The target is a stress-response A/B barrel domain-containing protein from Alicyclobacillaceae.

Target sequence: MVHKILLFNLNDPSNESLIRDKTVELLTSVPGAKNVTFRRVIEQGEVHYRFLITVDFDSMQAHDEYMVHEKHVLFSKEYFRPNISELLIQFFE

Starting nanobody, numbered sequentially along the chain: QLQLVESGGGLVQAGGSMRLSCAASRNINNFDIGWHRQAPGKQRELVAKIDDKRIYYADSVKGRFTISRDNTKNTVYLQMNSLKVEDTAVYYCAALHEDDGHQYWGQGTQVTVSS

The two are predicted to dock like this:
């Protein structure tokens, strides 16, 4: 099992609902993308990243197929990338 | 594997202008490029960002700052006009790799706006 973690900030925090809804709609429609979540930070202490997306895959090969899937490409190019200011991606097992 | 070097910072009087440059070590066509700034005691904030065809500006700089890029020189520019004391910060160039969301940062250049 591969756990993909995306920590990020939005250019305009008022777009939170749009990005959340597109995350769920588009990413859950991709075969092999499991347990898609979107979460907002709890403002406690010093906080750098305000948003979290998590997605699980059976393998890194499943992740590679997800990356080129039309729904992921649509999400990334039209919704995610134009609206983020900072991003950290890591993979866990 | 991508290096970014900012230049052009320094001291400027309020109301003045300054142009920052960000030189990339290789082709930046597939990168989203942004300028961020960090004032003393504050969190770093996105000031401007450019991708293939879209440009973003923070509300605090709209109408005063212009981002542009020259892909033939692998360089991104930030033209800053009508500078204010609150624009004083370290300015960082950042590049987001389009394919995998990997983000690269420069070392920063100081901009100081005096009254």

All structures and effects on binding described here are computed predictions, not measurements.

The first mutant changes the nanobody's arginine 54 to leucine and aspartate 100 to threonine. Arg54, in CDR2, hydrogen-bonds to the backbone of target Lys77, forms a salt bridge with target Glu78 and lies against target Pro82. Asp100, in CDR3, has no steady contact. The mutant is predicted to bind more weakly, so the starting design remains the current lead. No reliable pose emerges, but leucine cannot make arginine's polar bonds, a likely cost.

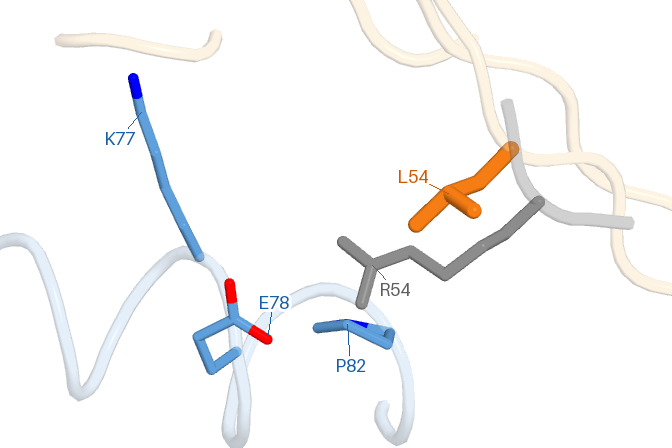
Arginine 54 to leucine, with the old side chain gray, the new one orange, and target Lys77, Glu78 and Pro82 blue. Only one of the repeated predictions is pictured each time, with dashes for its possible hydrogen bonds; the description keeps to bonds found in a majority of the models.

The next mutant changes lysine 49 to threonine, glutamate 98 to aspartate and aspartate 100 to asparagine. Lys49, in CDR2, hydrogen-bonds to the backbone of target Arg81 and Ile84. In CDR3, Glu98 packs and forms a salt bridge with target Arg81, while Asp100 is free. These mutations are predicted to impair binding severely. The new contacts are uncertain, though the shortened side chains at 49 and 98 may fail to reach their partners.

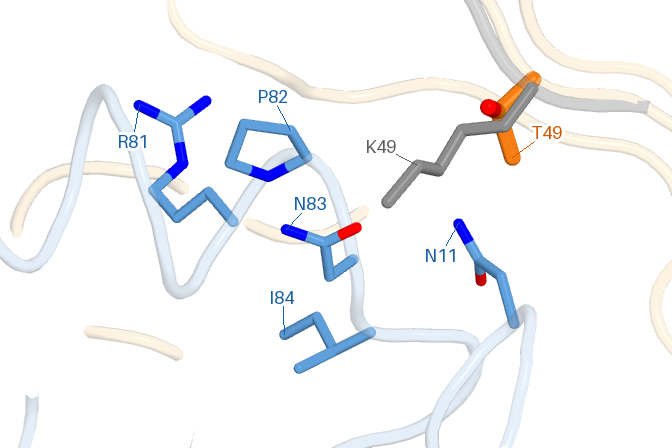
Lysine 49 to threonine, overlaid on the earlier pose near target Arg81, Pro82 and Ile84.

Asparagine 29 to isoleucine, aspartate 51 to alanine and glycine 101 to leucine alter CDR1, CDR2 and CDR3, respectively. Asn29 and Asp51 have no steady contacts, and Gly101 only grazes target Leu87 and Ile89. This mutant is predicted to bind more tightly and becomes the current lead. Leu101 packs against target Phe80, Arg81 and Ile89, Ala51 brushes target Arg81 and Pro82, and Ile29 stays free. Binder Arg54 gains a hydrogen bond to the backbone of target Glu78, while binder Leu96 loosens from target Leu87. Covering a largely hydrophobic patch with leucine plausibly explains the gain, although no mutation is tested alone.

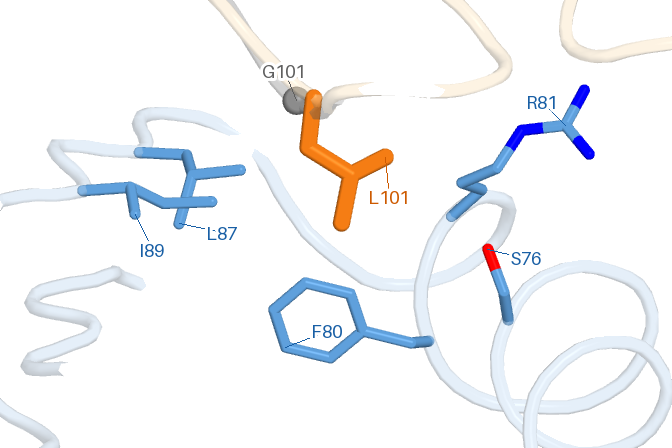
Glycine 101 to leucine, with target Phe80, Arg81, Leu87 and Ile89.

Within CDR3, leucine 96 to isoleucine is paired with leucine 101 to histidine. Leu96 lightly touches target Arg81, Ile84 and Leu87, and Leu101 covers target Phe80, Arg81 and Ile89. The pair is predicted to impair binding greatly. Both new residues pack against target Leu87, and His101 retains target Ile89 but loses Phe80 and Arg81. The more polar histidine probably suits this patch less well, though the branching of Ile96 may also matter.

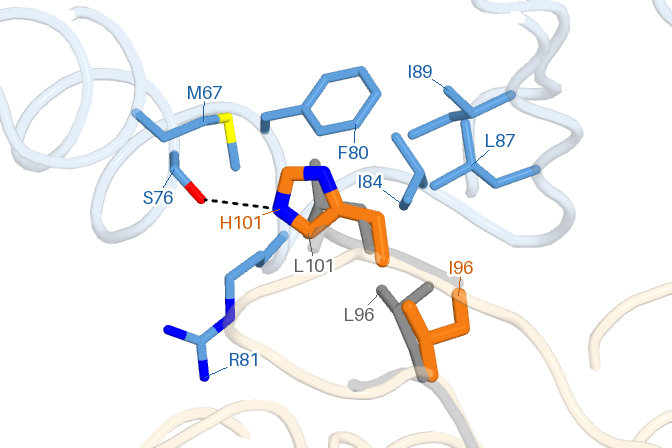
Leucine 101 to histidine and leucine 96 to isoleucine, with target Phe80, Arg81, Leu87 and Ile89.

Arginine 54 to lysine and glutamate 98 to aspartate both preserve charge. Arg54 engages the backbone and side chain of target Glu78 and rests on target Pro82, while Glu98 pairs with target Arg81. The mutant is predicted to bind more weakly. Lys54 keeps only the salt bridge, and Asp98 scarcely reaches target Arg81. New contacts from binder His36, Leu46 and Lys49 do not compensate, suggesting that reach and packing matter beyond charge alone.

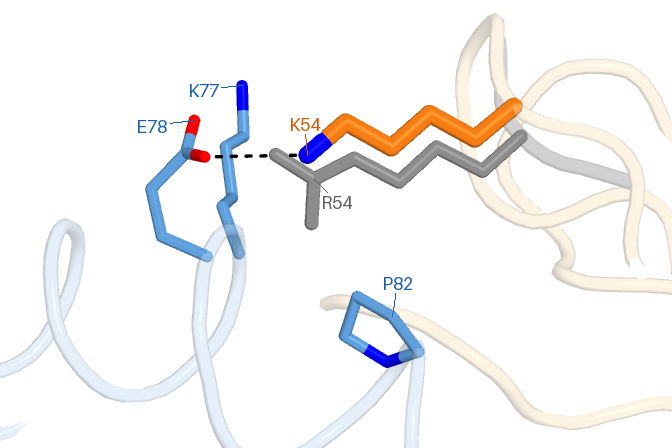
Arginine 54 to lysine, beside target Lys77, Glu78 and Pro82.

Another mutant changes aspartate 32 to glutamine and alanine 51 to lysine. Asp32, in CDR1, forms a salt bridge with target Arg81, and Ala51 sits at the edge of target Arg81 and Pro82. The result is predicted to bind much more weakly. Its placement is uncertain, but removing a negative charge and adding a positive one beside an arginine is probably unfavorable.

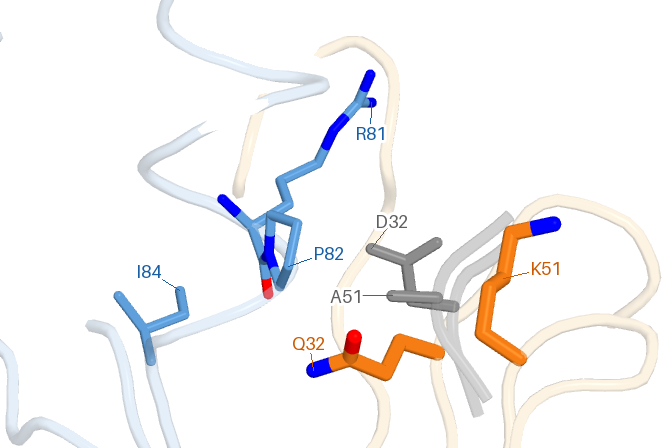
Aspartate 32 to glutamine and alanine 51 to lysine, with target Arg81, Pro82 and Ile84.

In CDR2, aspartate 52 to lysine accompanies tyrosine 56 to histidine. Asp52 forms a salt bridge with target Lys77, and Tyr56 lies against target Asn11. Together the mutations are predicted to impair binding sharply. With no dependable pose, the reasons are tentative: Lys52 may repel the target's lysine, and histidine offers a smaller ring for packing.

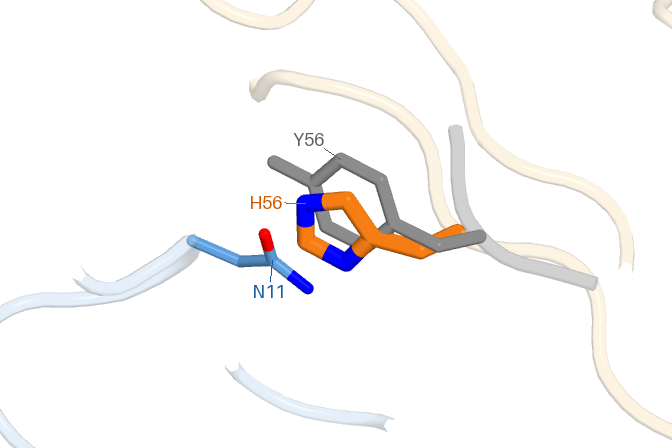
Tyrosine 56 to histidine, beside target Asn11.

Next come aspartate 32 to arginine, alanine 51 to valine and aspartate 99 to glycine. Asp32 pairs with target Arg81, Ala51 brushes target Arg81 and Pro82, and Asp99, in CDR3, grazes target Met67. This combination is predicted to bind far more weakly than the current lead. It cannot be placed confidently, and repulsion between binder Arg32 and target Arg81 is a likely contributor.

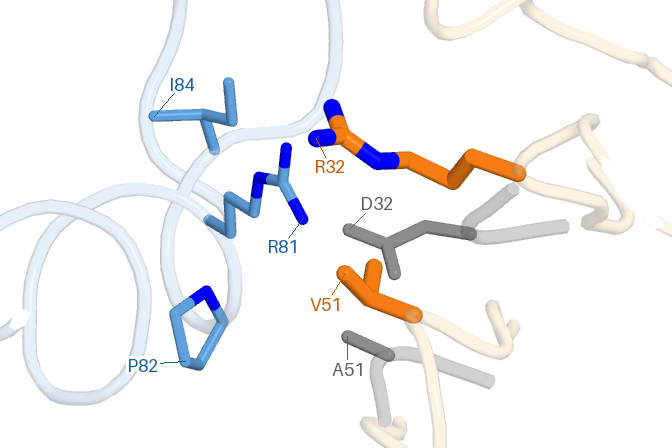
Aspartate 32 to arginine and alanine 51 to valine, with target Arg81, Pro82 and Ile84.

Tyrosine 56 to arginine is combined with aspartate 100 to serine and glutamine 103 to glycine. Tyr56 rests on target Asn11, Asp100 skims target Met67 and Ile89, and Gln103, in CDR3, hydrogen-bonds to the backbone of target Leu87. The set is predicted to impair binding severely. The new contacts are unresolved, but the aromatic ring is gone, and a flexible glycine may loosen CDR3 where it meets the target's strand.

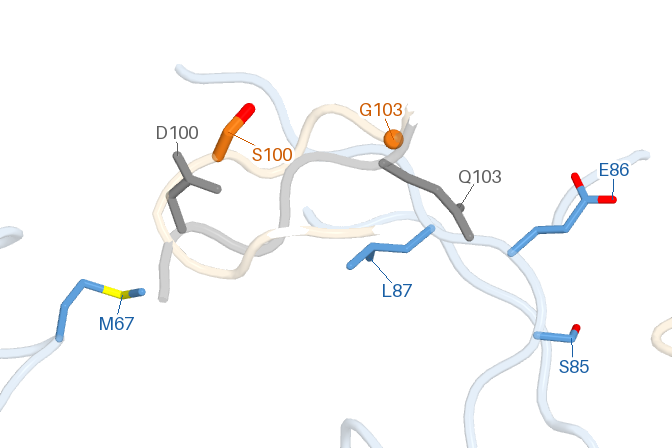
Glutamine 103 to glycine and aspartate 100 to serine, overlaid on the earlier pose near target Met67, Glu86 and Leu87.

The next mutant carries aspartate 32 to serine, alanine 51 to leucine and aspartate 100 to glutamate. Asp32 holds its salt bridge to target Arg81, whereas Ala51 and Asp100 make only glancing contacts. The mutant is predicted to bind much more weakly. Leu51 packs against target Arg81 and Pro82, and Glu100 hydrogen-bonds to target Ser76 while lying on target Phe80, Arg81 and Leu87. However, Ser32 has no steady partner, binder Glu98 loses its salt bridge, and binder Leu101 leaves target Phe80 and Arg81. The added contacts appear to come at the expense of more valuable ones.

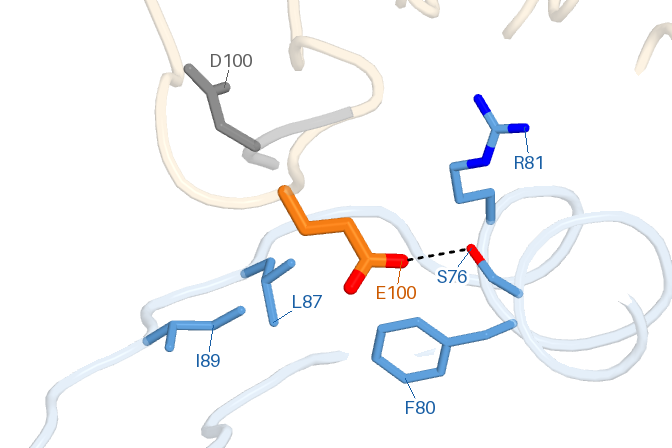
Aspartate 100 to glutamate, with the earlier binder overlaid on the new pose near target Ser76, Phe80, Arg81 and Leu87.

Aspartate 32 to tyrosine, aspartate 52 to glutamate and tyrosine 56 to threonine replace the partners of target Arg81, Lys77 and Asn11, respectively. These mutations are predicted to impair binding greatly. No trustworthy pose results, but losing the charge at 32 and the ring at 56 could both contribute.

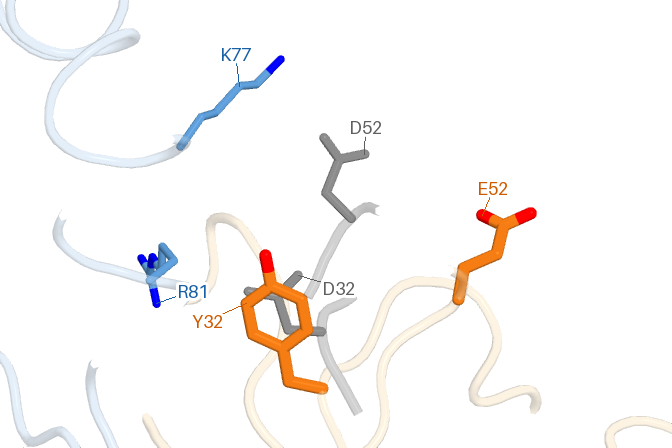
Aspartate 32 to tyrosine and aspartate 52 to glutamate, with target Lys77 and Arg81.

A mutant confined to CDR2 changes aspartate 52 to glutamate, arginine 54 to lysine and tyrosine 56 to lysine. Asp52 pairs with target Lys77, Arg54 holds target Glu78 and Pro82, and Tyr56 meets target Asn11. It is predicted to bind far more weakly. Its pose is uncertain, although altered side-chain shapes may spoil the fit along the target's helix, and Lys56 offers no flat packing surface.

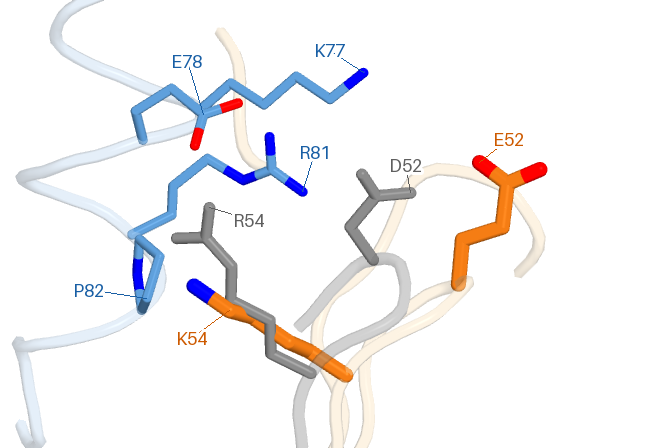
Arginine 54 to lysine and aspartate 52 to glutamate, overlaid on the earlier pose near target Lys77, Glu78, Arg81 and Pro82.

Aspartate 52 to tryptophan comes with tyrosine 56 to histidine and glutamate 98 to tryptophan. The two acids form salt bridges with target Lys77 and Arg81, and Tyr56 contacts target Asn11. The mutations are predicted to impair binding markedly. The model gives no reliable arrangement, but bulky, neutral rings may be hard to accommodate beside these basic residues.

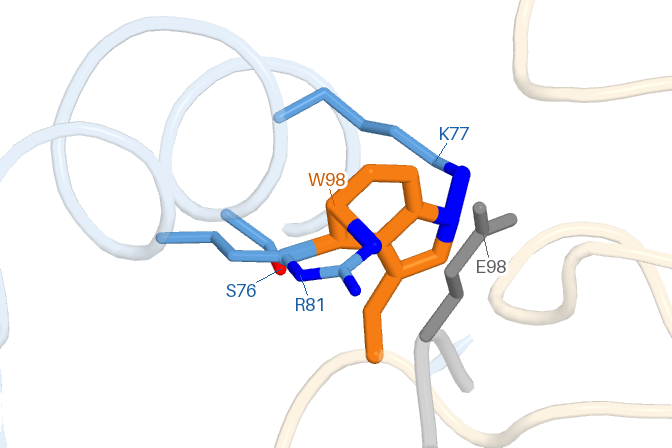
Glutamate 98 to tryptophan, with target Ser76, Lys77 and Arg81.

Another combination is tyrosine 56 to glutamine, glutamate 98 to serine and aspartate 99 to threonine. Tyr56 lies on target Asn11, Glu98 pairs with target Arg81, and Asp99 grazes target Met67. This mutant is predicted to bind more weakly. Gln56 trades its packing for a hydrogen bond to the backbone of target Pro82, Ser98 touches target Arg81 without a salt bridge, and Thr99 remains peripheral. The smaller packing surfaces at 56 and 98 may be responsible.

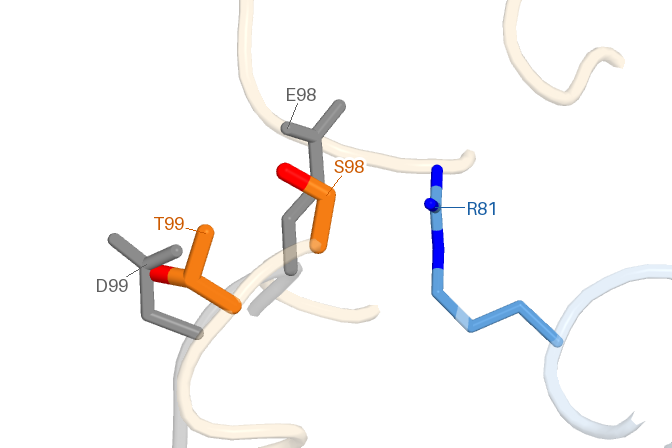
Glutamate 98 to serine and aspartate 99 to threonine, with target Arg81.

Aspartate 52 to proline and arginine 54 to histidine alter the residues facing the target's helix, where Asp52 meets target Lys77 and Arg54 meets target Glu78 and Pro82. The pair is predicted to impair binding. Pro52 only brushes target Arg81, His54 keeps just the contact with target Pro82, and binder Glu98 stops packing against target Arg81. Loss of polar bonds to the helix is a plausible cause.

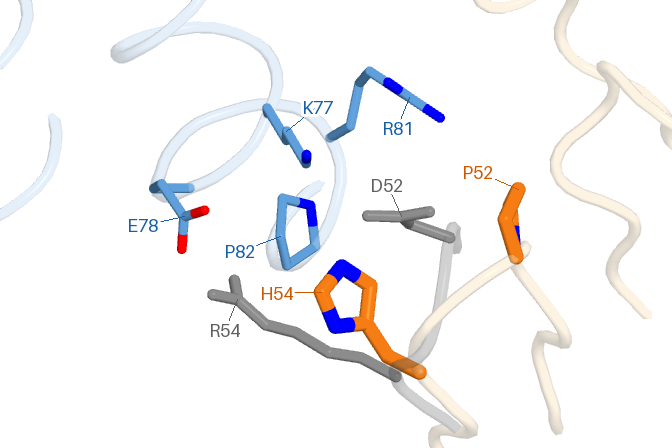
Arginine 54 to histidine and aspartate 52 to proline, with target Lys77, Glu78, Arg81 and Pro82.

Phenylalanine 31 to tyrosine is paired with glutamate 98 to glutamine. Phe31, in CDR1, has no steady contact, while Glu98 packs and forms a salt bridge with target Arg81. The mutant is predicted to bind more tightly and becomes the current lead. Tyr31 remains free, and Gln98 keeps the packing without the salt bridge. Binder Ala51 now settles against target Pro82, and binder Leu96 against target Arg81. Because glutamine matches glutamate in length, reach may matter more than charge at 98, although an indirect effect of Tyr31 cannot be excluded.

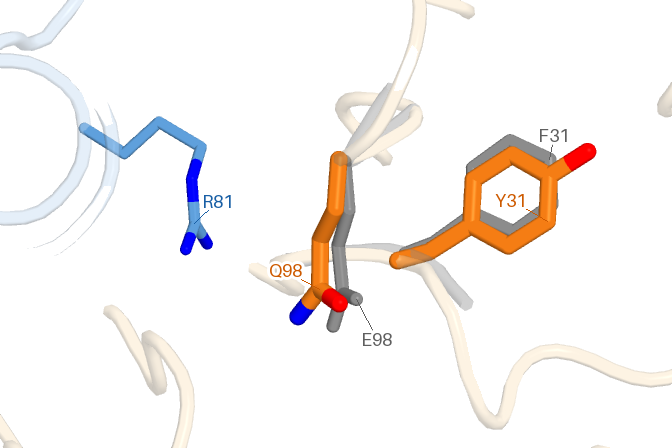
Glutamate 98 to glutamine and phenylalanine 31 to tyrosine, with target Arg81.

The next mutant changes alanine 51 to valine, tyrosine 56 to phenylalanine and aspartate 99 to tyrosine. Ala51 rests on target Pro82, Tyr56 on target Asn11, and Asp99 skims target Met67. Predicted binding is essentially unchanged, and the current lead is kept. Val51 packs against target Arg81 and Pro82, Phe56 retains target Asn11, and Tyr99 reaches target Met67 and Val68. Binder Lys49 gains packing against target Pro82, but binder Asp32 and Leu96 lose theirs against target Arg81. Gains and losses may cancel, and the hydroxyl of Tyr56 appears dispensable here.

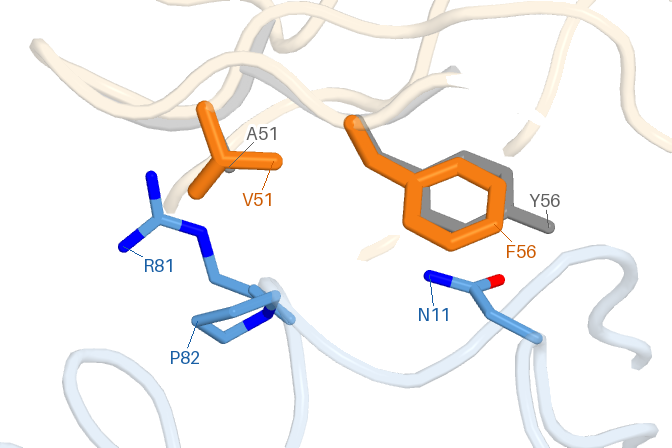
Alanine 51 to valine and tyrosine 56 to phenylalanine, with target Asn11, Arg81 and Pro82.

The best design overall carries asparagine 29 to isoleucine, phenylalanine 31 to tyrosine, aspartate 51 to alanine, glutamate 98 to glutamine and glycine 101 to leucine. It is predicted to bind much more tightly than the starting nanobody, with moderate confidence in the modelled interface.

Final sequence: QLQLVESGGGLVQAGGSMRLSCAASRNIINYDIGWHRQAPGKQRELVAKIADKRIYYADSVKGRFTISRDNTKNTVYLQMNSLKVEDTAVYYCAALHQDDLHQYWGQGTQVTVSS

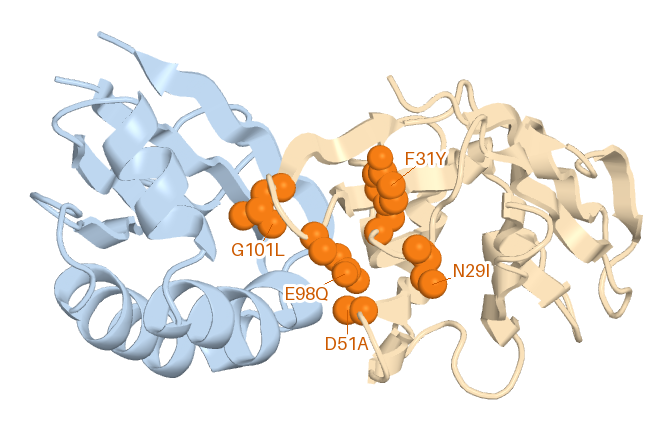
The whole final complex, with the target pale blue, the binder pale orange and side chains that differ from the start as orange spheres.

The predictions favor a binder that surrounds target Arg81 with both charge and packing. In the final model, binder Asp32 and Asp52 form salt bridges with it, Leu96 and Gln98 lie against it, and Lys49 hydrogen-bonds to its backbone and that of target Ile84. A hydrophobic Leu101 extends this cover to target Phe80 and Ile89. Nearby, the models favor a small, neutral residue at binder position 51, arginine at 54 to reach the helix backbone and target Pro82, and tyrosine or phenylalanine at 56 against target Asn11.

Along the target's strand from Ser85 to Leu87, binder Gln103 supplies a backbone hydrogen bond, framework Arg44 a salt bridge, and framework His36, Leu46 and Trp105 packing. Binder Gln43 also bonds to the backbone of target Val47. These framework positions are never varied, so their preferences remain unknown.

Since the mutations all come in groups, each preference is an inference. With that caution, the predictions argue against removing the binder's acids at 32 and 52, placing positive charge at 32, 51 or 52, shortening 49 or 98, replacing Arg54, or adding contacts that displace Leu101.